The starting design is a helical minibinder of 94 residues, modelled against PTS sugar transporter subunit IIA from a Spirochaetales bacterium.

Target sequence: MTLTDALERDYIKVPLQARTKNAIIEELVEVLIKNRPTYNHEEILSAVLAREVLGSTGLADGVAIPHAKTAAVDKIALVMGITPEPIDFKAQDGKGSQLFFLVLAPEKESSAYIELLASIARATSSSVVRRLMVKAHTPDEVLQLLLD

Starting binder sequence: MSEIERFLELIQKILDELEEENEEEFKEFVIELLELAVKDAEDYFDETAEDIVETYKEKSEGEMDEDLFDELYEFMYENRGNTKLFKILINILR

The two are predicted to dock like this:
């Protein structure tokens, strides 16, 4: 599963309103639940927050990929969000994060999950793309930048 | 970001060759190598990592392409001492 396969307009929120790590995660989960209302909100939120406690999912260069493997989802789900200012996600490079990719996967989909993460890393590897992304105002602008 | 991308693409290639039931054992093996690389910094990686790799190769008995395995080892060696990178990779896999 690639980023092109996974990313949908209704799963993109620009801008995110939250300004702290846990609030960002909660806001992204709310987008997921809005689009998949049969999913258990508390179970998913708990899974992502518990995973984050084990180690920060702030990657590098302003990109963070909060994620969890959980039986609460029946297929891989991707939600994307952008903050107008950098947020401290405790990234190992010491930089604040602005591009957020929430990924939920069933417990036994390691290959598809890793493929999606590789696709996200590839799409966000260009500093020009990252700079344009943080200036995006609509989900359509995000799709245009990531899928072209 | 480029080393993260390279790592994830390599892991994806290896996982694509494994049976689904063997994917978690492989991920645990890679996490073990990364944790060693973080703990050992630069001094122990070559010696102890070789033991871990050889143990996994014996258990896997040809489930994984040897060239891909060598690429994984070379990636770890080329980035030895980069504990920030290895911590990121652990957090991605875990």
């Amino acid at each position: 599963m690639t980023l092109t396969d996974a990313l949908e307009r209704d799963y993109i929120k620009v801008p995110l309103q939250a300004r702290t790590k846990n609030a960002i995660i909660e806001e992204l989960v709310e987008v997921l639940i809005k689009n998949r209302p049969t999913y258990n909100h508390e179970e998913i939120l708990s899974a992502v927050l518990a995973r984050e406690v084990l180690g920060s999912t702030g990657l590098a260069d302003g990109v963070a990929i909060p994620h969890a493997k959980t039986a609460a989802v029946d297929k891989i789900a991707l939600v994307m969000g952008i903050t107008p200012e950098p947020i401290d996600f405790k990234a190992q490079d010491g930089k604040g994060s602005q591009l957020f990719f929430l990924v939920l996967a069933p417990e036994k989909e390691s290959s598809a999950y890793i493929e999606l993460l590789a696709s996200i890393a590839r799409a966000t590897s260009s500093s020009v793309v990252r700079r344009l992304m943080v200036k995006a105002h609509t989900p359509d602008e995000v799709l245009q930048l990531l899928l072209d | 970001m480029s080393e993260i991308e390279r790592f994830l693409e390599l892991i994806q290639k290896i996982l694509d060759e494994l049976e689904e039931e063997n994917e978690e054992e492989f991920k645990e093996f890679v996490i073990e190598l990364l944790e060693l690389a973080v703990k050992d910094a630069e001094d122990y990686f070559d010696e102890t990592a070789e033991d871990i790799v050889e143990t996994y190769k014996e258990k896997s008995e040809g489930e994984m392409d040897e060239d891909l395995f060598d690429e994984l080892y070379e990636f770890m060696y080329e980035n030895r001492g980069n504990t920030k990178l290895f911590k990121i990779l652990i957090n991605i896999l875990r």

Binder helix 1 lies along a target helix, with Leu8, Ile11 and Leu15 covering a nonpolar patch formed by target Ile114, Leu117 and Ala118. Binder Glu9 makes a salt bridge to target Arg122. Helix 2 of the binder meets target Lys69 and Ser110, while helix 5 rests on the loops bearing target Leu59 and Gln92. All structures and effects on binding described here are computational predictions, not laboratory measurements.

Each round mutates the incumbent, the best binder so far.

## Round 1: Position 5

Changing glutamate 5 to leucine in helix 1 is predicted to be beneficial. The glutamate lies against target Arg122, whereas leucine reaches Ala121 as well. A nonpolar side chain probably suits the alanine methyl group and the hydrocarbon stem of the arginine. Although binder Asp16 loses its hydrogen bond to target Ser111, Leu5 is carried forward.

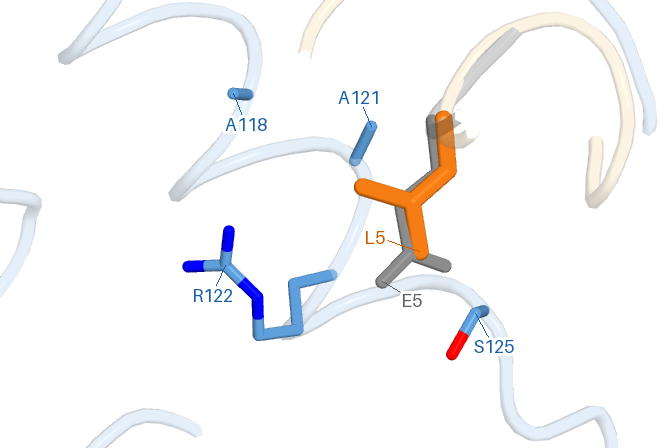
Glutamate 5 (gray) to leucine (orange), with target Ala118, Ala121, Arg122 and Ser125 (blue). These views use one predicted model apiece and draw its polar contacts as dashes; the discussion ignores those that don't recur across predictions.

## Round 2: Position 20

Glutamate 20 to isoleucine, in helix 2, scores below the incumbent. A marginal contact with target Lys108 disappears, and binder Leu8 and Leu15 lose touch with target Ile114. The cost may therefore be indirect, arising from a shift in how helix 1 sits.

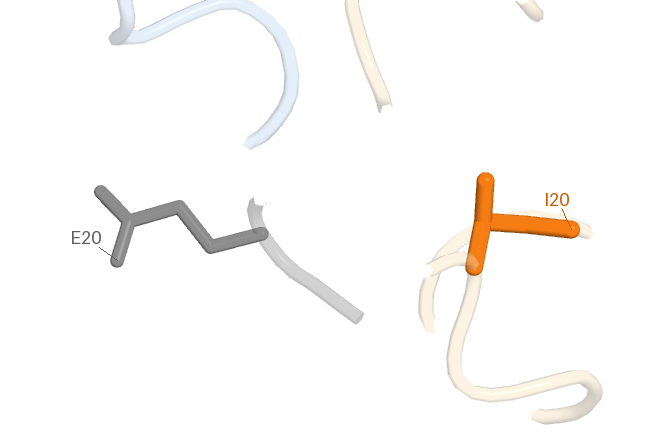
Glutamate 20 to isoleucine, with the old binder superimposed on the new pose.

## Round 3: Helices 3 to 5

Isoleucine 52 to valine, lysine 59 to isoleucine, methionine 76 to isoleucine and isoleucine 88 to glutamate are together disfavored by the calculation. Only position 88 touches the target, where glutamate keeps Gln92 but gives up Leu59. That loss of nonpolar packing could matter, but so could the changes away from the interface.

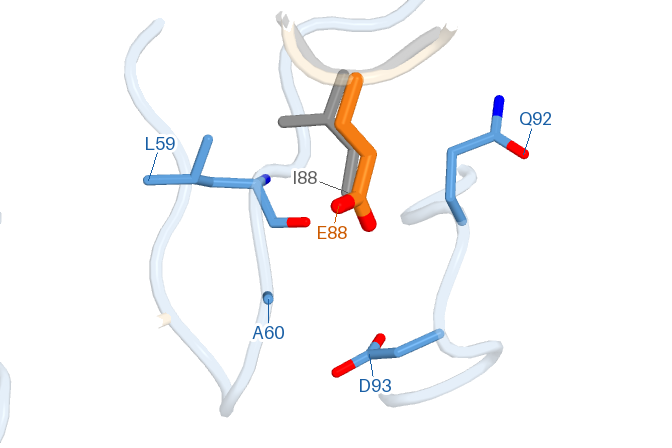
Isoleucine 88 to glutamate, with target Leu59, Gln92 and Asp93.

## Round 4: Helices 1 and 2

Leucine 5 to glutamine, leucine 8 to histidine, leucine 15 to methionine and glutamate 24 to lysine score far below the incumbent. The variant cannot be placed reliably, so its contacts are unknown. Binder Leu5 and Leu8 normally cover target Ile114, Leu117, Ala118 and Ala121, a surface likely to suit polar replacements poorly.

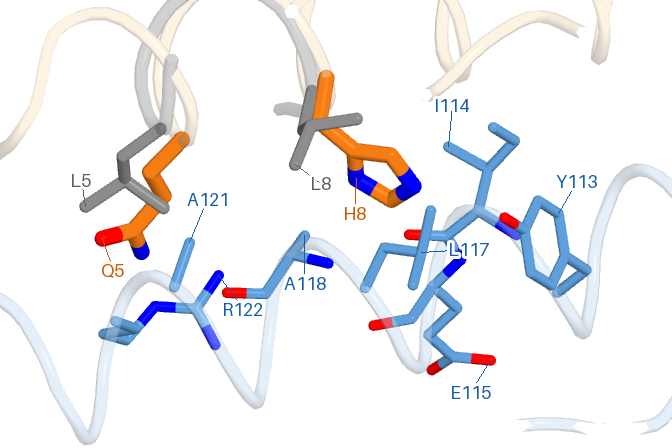
Leucine 8 to histidine and leucine 5 to glutamine, overlaid on the earlier pose near target Leu117, Ala118 and Ala121.

## Round 5: Position 1

Methionine 1 to isoleucine is predicted to be deleterious. This terminal residue keeps its contacts with target Asp61, Val63 and Ser125, but trades Ala121 for Leu59. Both side chains are hydrophobic, which suggests that long, flexible methionine fits the site better than branched isoleucine.

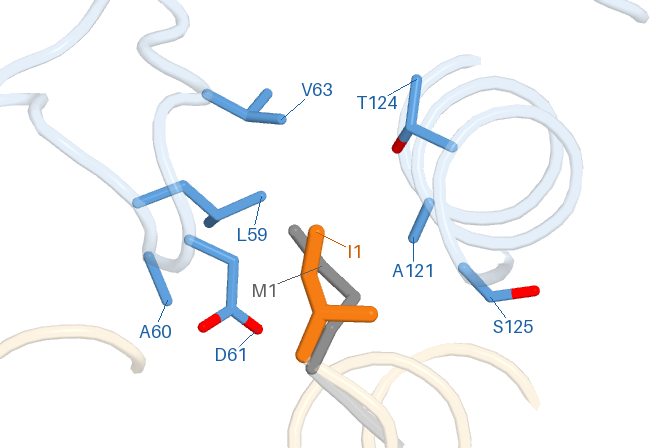
Methionine 1 to isoleucine, among target Leu59, Val63, Ala121 and Ser125.

## Round 6: Positions 12, 16, 24 and 84

The calculation strongly disfavors the combination of glutamine 12 to methionine, aspartate 16 to serine, glutamate 24 to arginine and lysine 84 to glutamate. Met12 adds contact with target Ala118, but position 24 loses its hydrogen bond to target Ser110, and contact with target Ser111, Ile114 and Gln92 thins. Arginine may also be unwelcome near target Lys69 and Lys108.

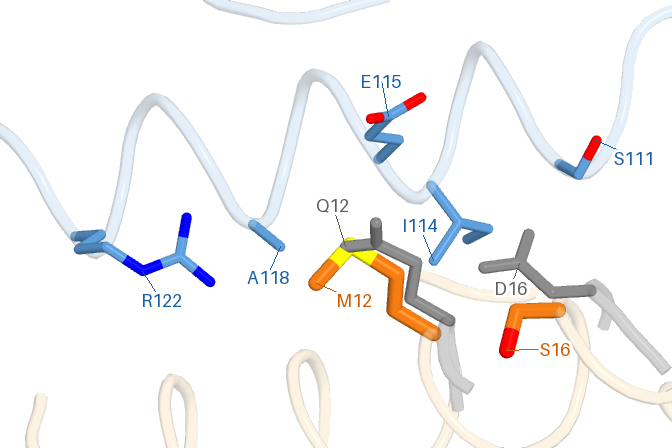
Glutamine 12 to methionine and aspartate 16 to serine, with target Ser111, Glu115 and Ala118.

## Round 7: Positions 16, 23, 87 and 92

Aspartate 16 to glutamate, glutamate 23 to aspartate, lysine 87 to arginine and isoleucine 92 to leucine score above the incumbent, and all are retained. Asp23 settles against target Ser110, which the glutamate only grazes. Arg87 still meets target Gln92, Leu92 still covers target Leu59 and Leu117, and Glu16 makes no lasting contact. These modest differences do not clearly explain the gain.

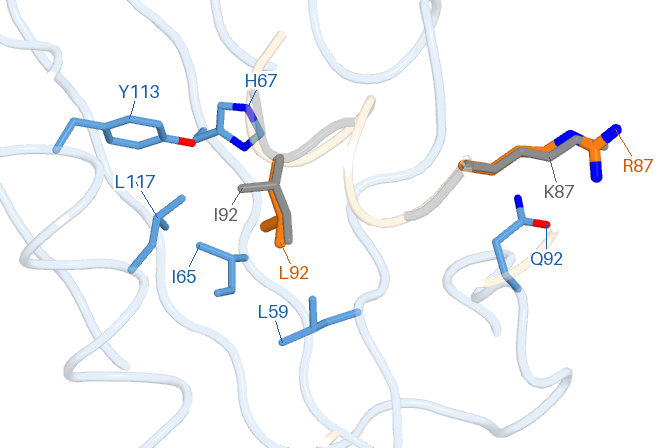
Isoleucine 92 to leucine and lysine 87 to arginine, with target Leu59, Gln92 and Leu117.

## Round 8: Positions 1, 8, 23 and 91

Methionine 1 to tyrosine, leucine 8 to methionine, aspartate 23 to asparagine and asparagine 91 to leucine are predicted to be highly deleterious. No dependable model of the complex emerges. In the incumbent, the Asn91 side chain hydrogen-bonds to the backbone of target Ser56. Leucine cannot do this, though disturbed packing at binder positions 1 and 8 is also plausible.

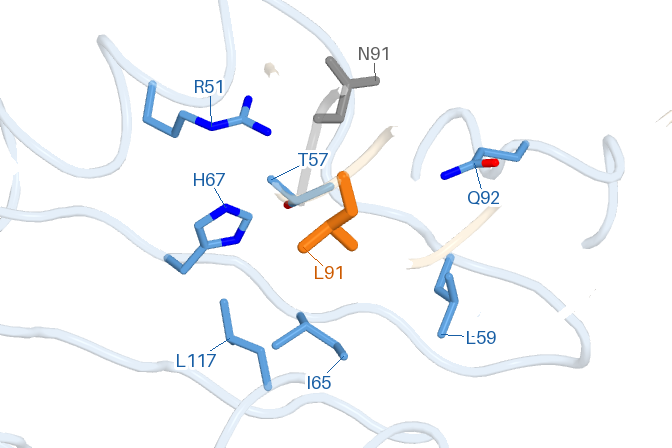
Asparagine 91 to leucine, with target Arg51, Thr57 and His67.

## Round 9: Positions 1, 20, 24 and 84

Methionine 1 to leucine, glutamate 20 to tryptophan, glutamate 24 to glutamine and lysine 84 to histidine are strongly disfavored. Leu1 reaches target Arg130 but leaves Val63, Ala121 and Ser125, while Gln24 lacks the hydrogen bond to target Ser110. Trp20 finds no steady partner, and a new hydrogen bond from His84 to target Gln92 apparently fails to compensate.

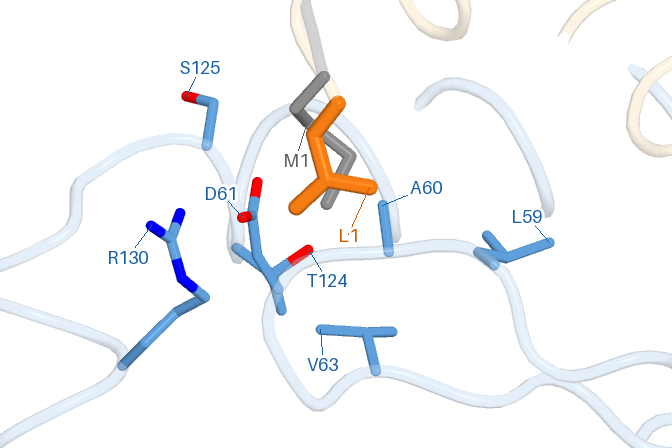
Methionine 1 to leucine, with target Leu59, Val63, Ser125 and Arg130.

## Round 10: Positions 9, 15, 87 and 94

With glutamate 9 to tyrosine, leucine 15 to isoleucine, arginine 87 to threonine and arginine 94 to glycine, the design scores far below the incumbent. Tyr9 touches target Ala118 at the expense of the salt bridge to Arg122, and Ile15 no longer reaches target Ile114. Positions 87 and 94 keep their contacts, so helix 1 is the likelier source of the decline.

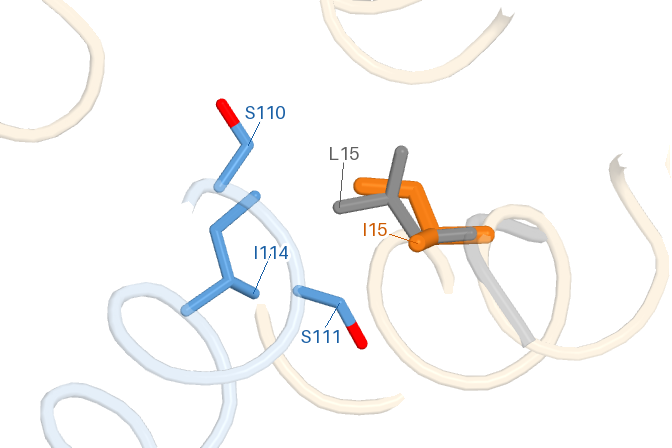
Leucine 15 to isoleucine, with target Ser110, Ser111 and Ile114.

## Round 11: Positions 27, 41, 84 and 88

Lysine 27 to valine, alanine 41 to proline, lysine 84 to valine and isoleucine 88 to glutamate are favored by the calculation, giving a new incumbent. Val27 gives up a hydrogen bond to target Ser110 but removes a positive charge beside target Lys69. Nearby, binder Glu24 gains hydrogen bonds to the backbone of target Glu109 and Ser110, so helix 2 may be better seated.

Pro41 lies in a loop off the interface, and Val84 still touches target Gln92. Glu88, also present in round 3, loses target Leu59 and approaches the like-charged Asp93, so it may simply be tolerated.

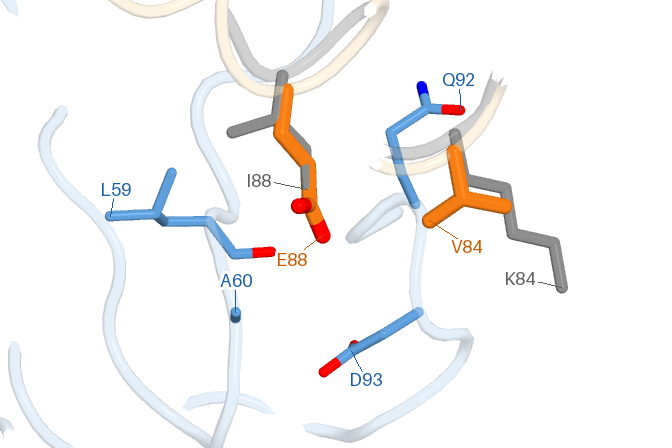
Isoleucine 88 to glutamate and lysine 84 to valine, with target Leu59, Gln92 and Asp93.

## Round 12: Positions 4, 8, 91 and 93

Isoleucine 4 to leucine, leucine 8 to histidine, asparagine 91 to arginine and leucine 93 to arginine are predicted to be severely deleterious. The binder's placement is too uncertain to assign contacts. Leu8 and Leu93 normally cover target Leu117 and Ile114, respectively, where polar groups would probably be costly to bury. Arginine may also be too large for the Asn91 site beside target Gly55.

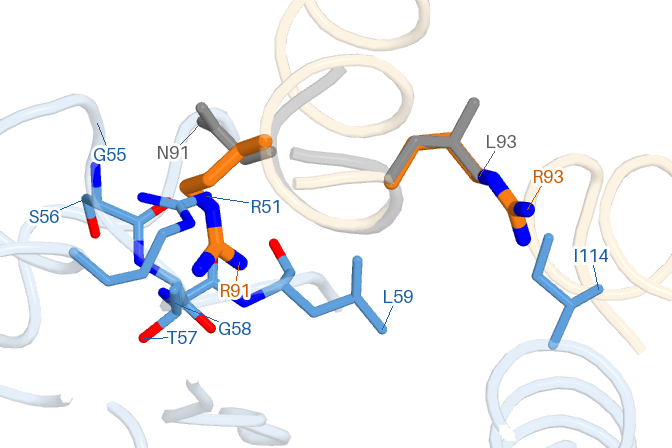
Asparagine 91 and leucine 93 to arginine, overlaid on the earlier pose near target Arg51, Ser56 and Ile114.

## Round 13: Positions 15, 17, 87 and 88

Leucine 15 to methionine, glutamate 17 to serine, arginine 87 to lysine and glutamate 88 to methionine score far below the incumbent. Leu15 ordinarily meets target Ser111 and Ile114, and positions 87 and 88 meet target Gln92. Met15 also appears in round 4, but without a trustworthy pose the cause remains unresolved.

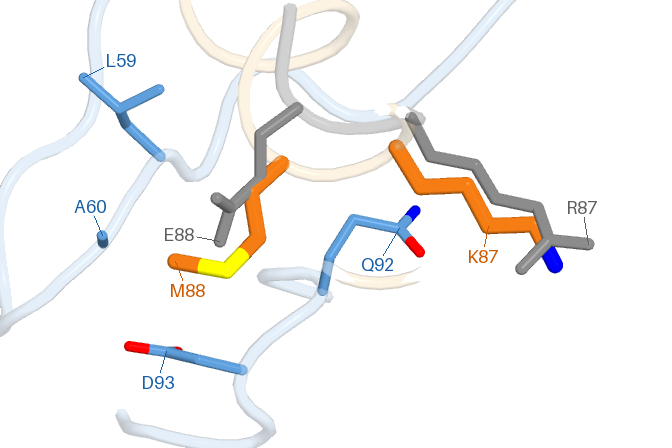
Glutamate 88 to methionine and arginine 87 to lysine, overlaid on the earlier pose near target Leu59 and Gln92.

## Round 14: Positions 15, 21, 24 and 84

Leucine 15 to glutamine, glutamate 21 to lysine, glutamate 24 to aspartate and valine 84 to glutamine are disfavored. Gln15 loses target Ile114. The shorter Asp24 still bonds to target Ser110, but engages the backbone at Lys108 instead of Glu109 and Ser110. Either change might outweigh the added contact of Gln84 with target Asp93.

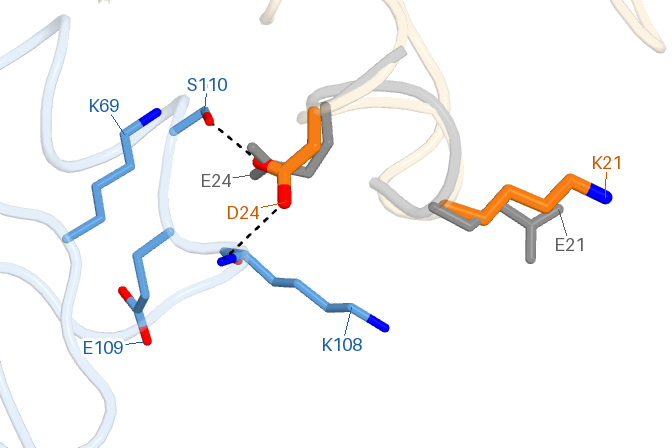
Glutamate 24 to aspartate and glutamate 21 to lysine, with target Lys108, Glu109 and Ser110.

## Round 15: Positions 12, 15, 87 and 88

Glutamine 12 to histidine, leucine 15 to threonine, arginine 87 to glutamine and glutamate 88 to isoleucine are predicted to be neutral, and the incumbent stays. Thr15 exchanges contact with target Ile114 for a hydrogen bond to Ser111, and Ile88 recovers target Leu59. Binder Glu24 meanwhile lets go of target Lys108 and Glu109, so gains and losses may cancel.

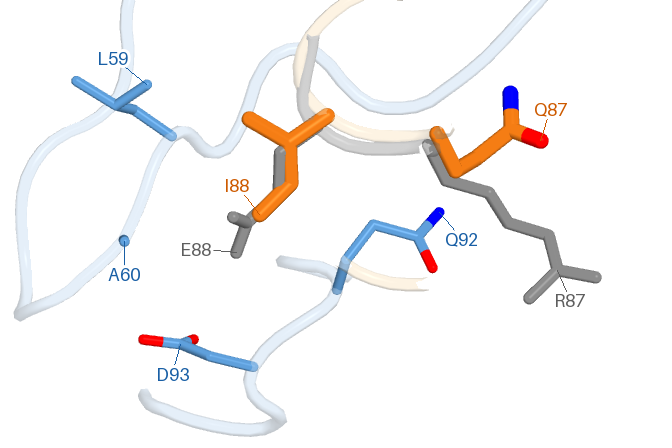
Glutamate 88 to isoleucine and arginine 87 to glutamine, with target Leu59 and Gln92.

## Round 16: Positions 4, 5, 8 and 93

Isoleucine 4 to phenylalanine, leucine 5 to glutamate, leucine 8 to phenylalanine and leucine 93 to isoleucine score below the incumbent. The rings add contacts with target Ala121 and Ile114, yet binder Met1 loses target Leu59, Val63 and Ser125, perhaps through crowding. Glu5 also reverses the favorable mutation of round 1, so the aromatic residues cannot be blamed alone.

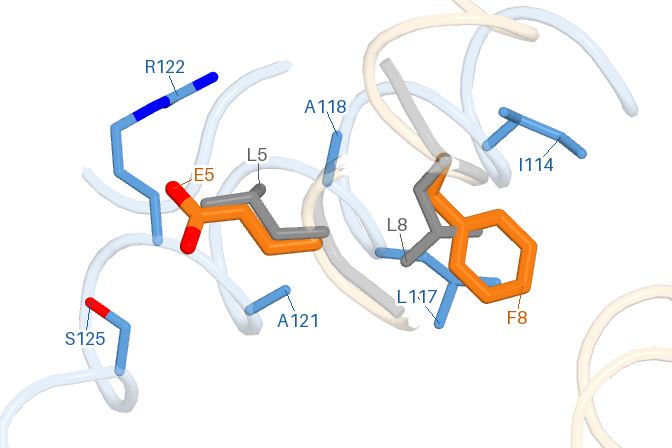
Leucine 8 to phenylalanine and leucine 5 to glutamate, with target Ile114, Leu117, Ala121 and Arg122.

## What the predictions favor

The best design is that of round 11, which includes the mutations of rounds 1 and 7. It scores far above the start, and its interface is predicted with confidence.

Final binder sequence: MSEILRFLELIQKILEELEEENDEEFVEFVIELLELAVKDPEDYFDETAEDIVETYKEKSEGEMDEDLFDELYEFMYENRGNTVLFRELINLLR

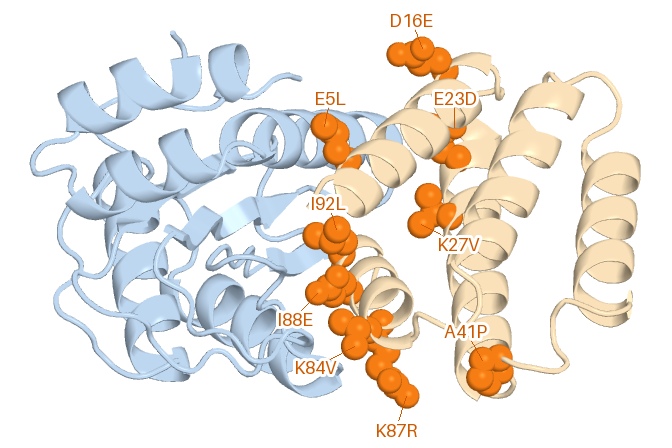
The final complex, with the target pale blue, the binder pale orange and side chains that differ from the start as orange spheres.

The predictions favor aliphatic side chains over target Leu59, Val63, Ile114, Leu117 and Ala121, supplied by binder positions 1, 4, 5, 8, 11, 15, 92 and 93. Single mutations support methionine over isoleucine at 1 and leucine over glutamate at 5. Most other preferences are inferred from combinations, and position 15 accepts threonine in one of them.

Around this core, the favored binder keeps Glu9 for target Arg122, Glu24 for the region around target Ser110, and Asn91 for the backbone of target Ser56. Binder positions 84, 87 and 88 reach target Gln92 with a variety of side chains.

The calculations argue against polar residues at binder positions 5 and 8, large hydrophobic ones at 20, and replacement of Glu9, Glu24 or Asn91. More tentatively, they favor keeping positive charge on helix 2 away from target Lys69.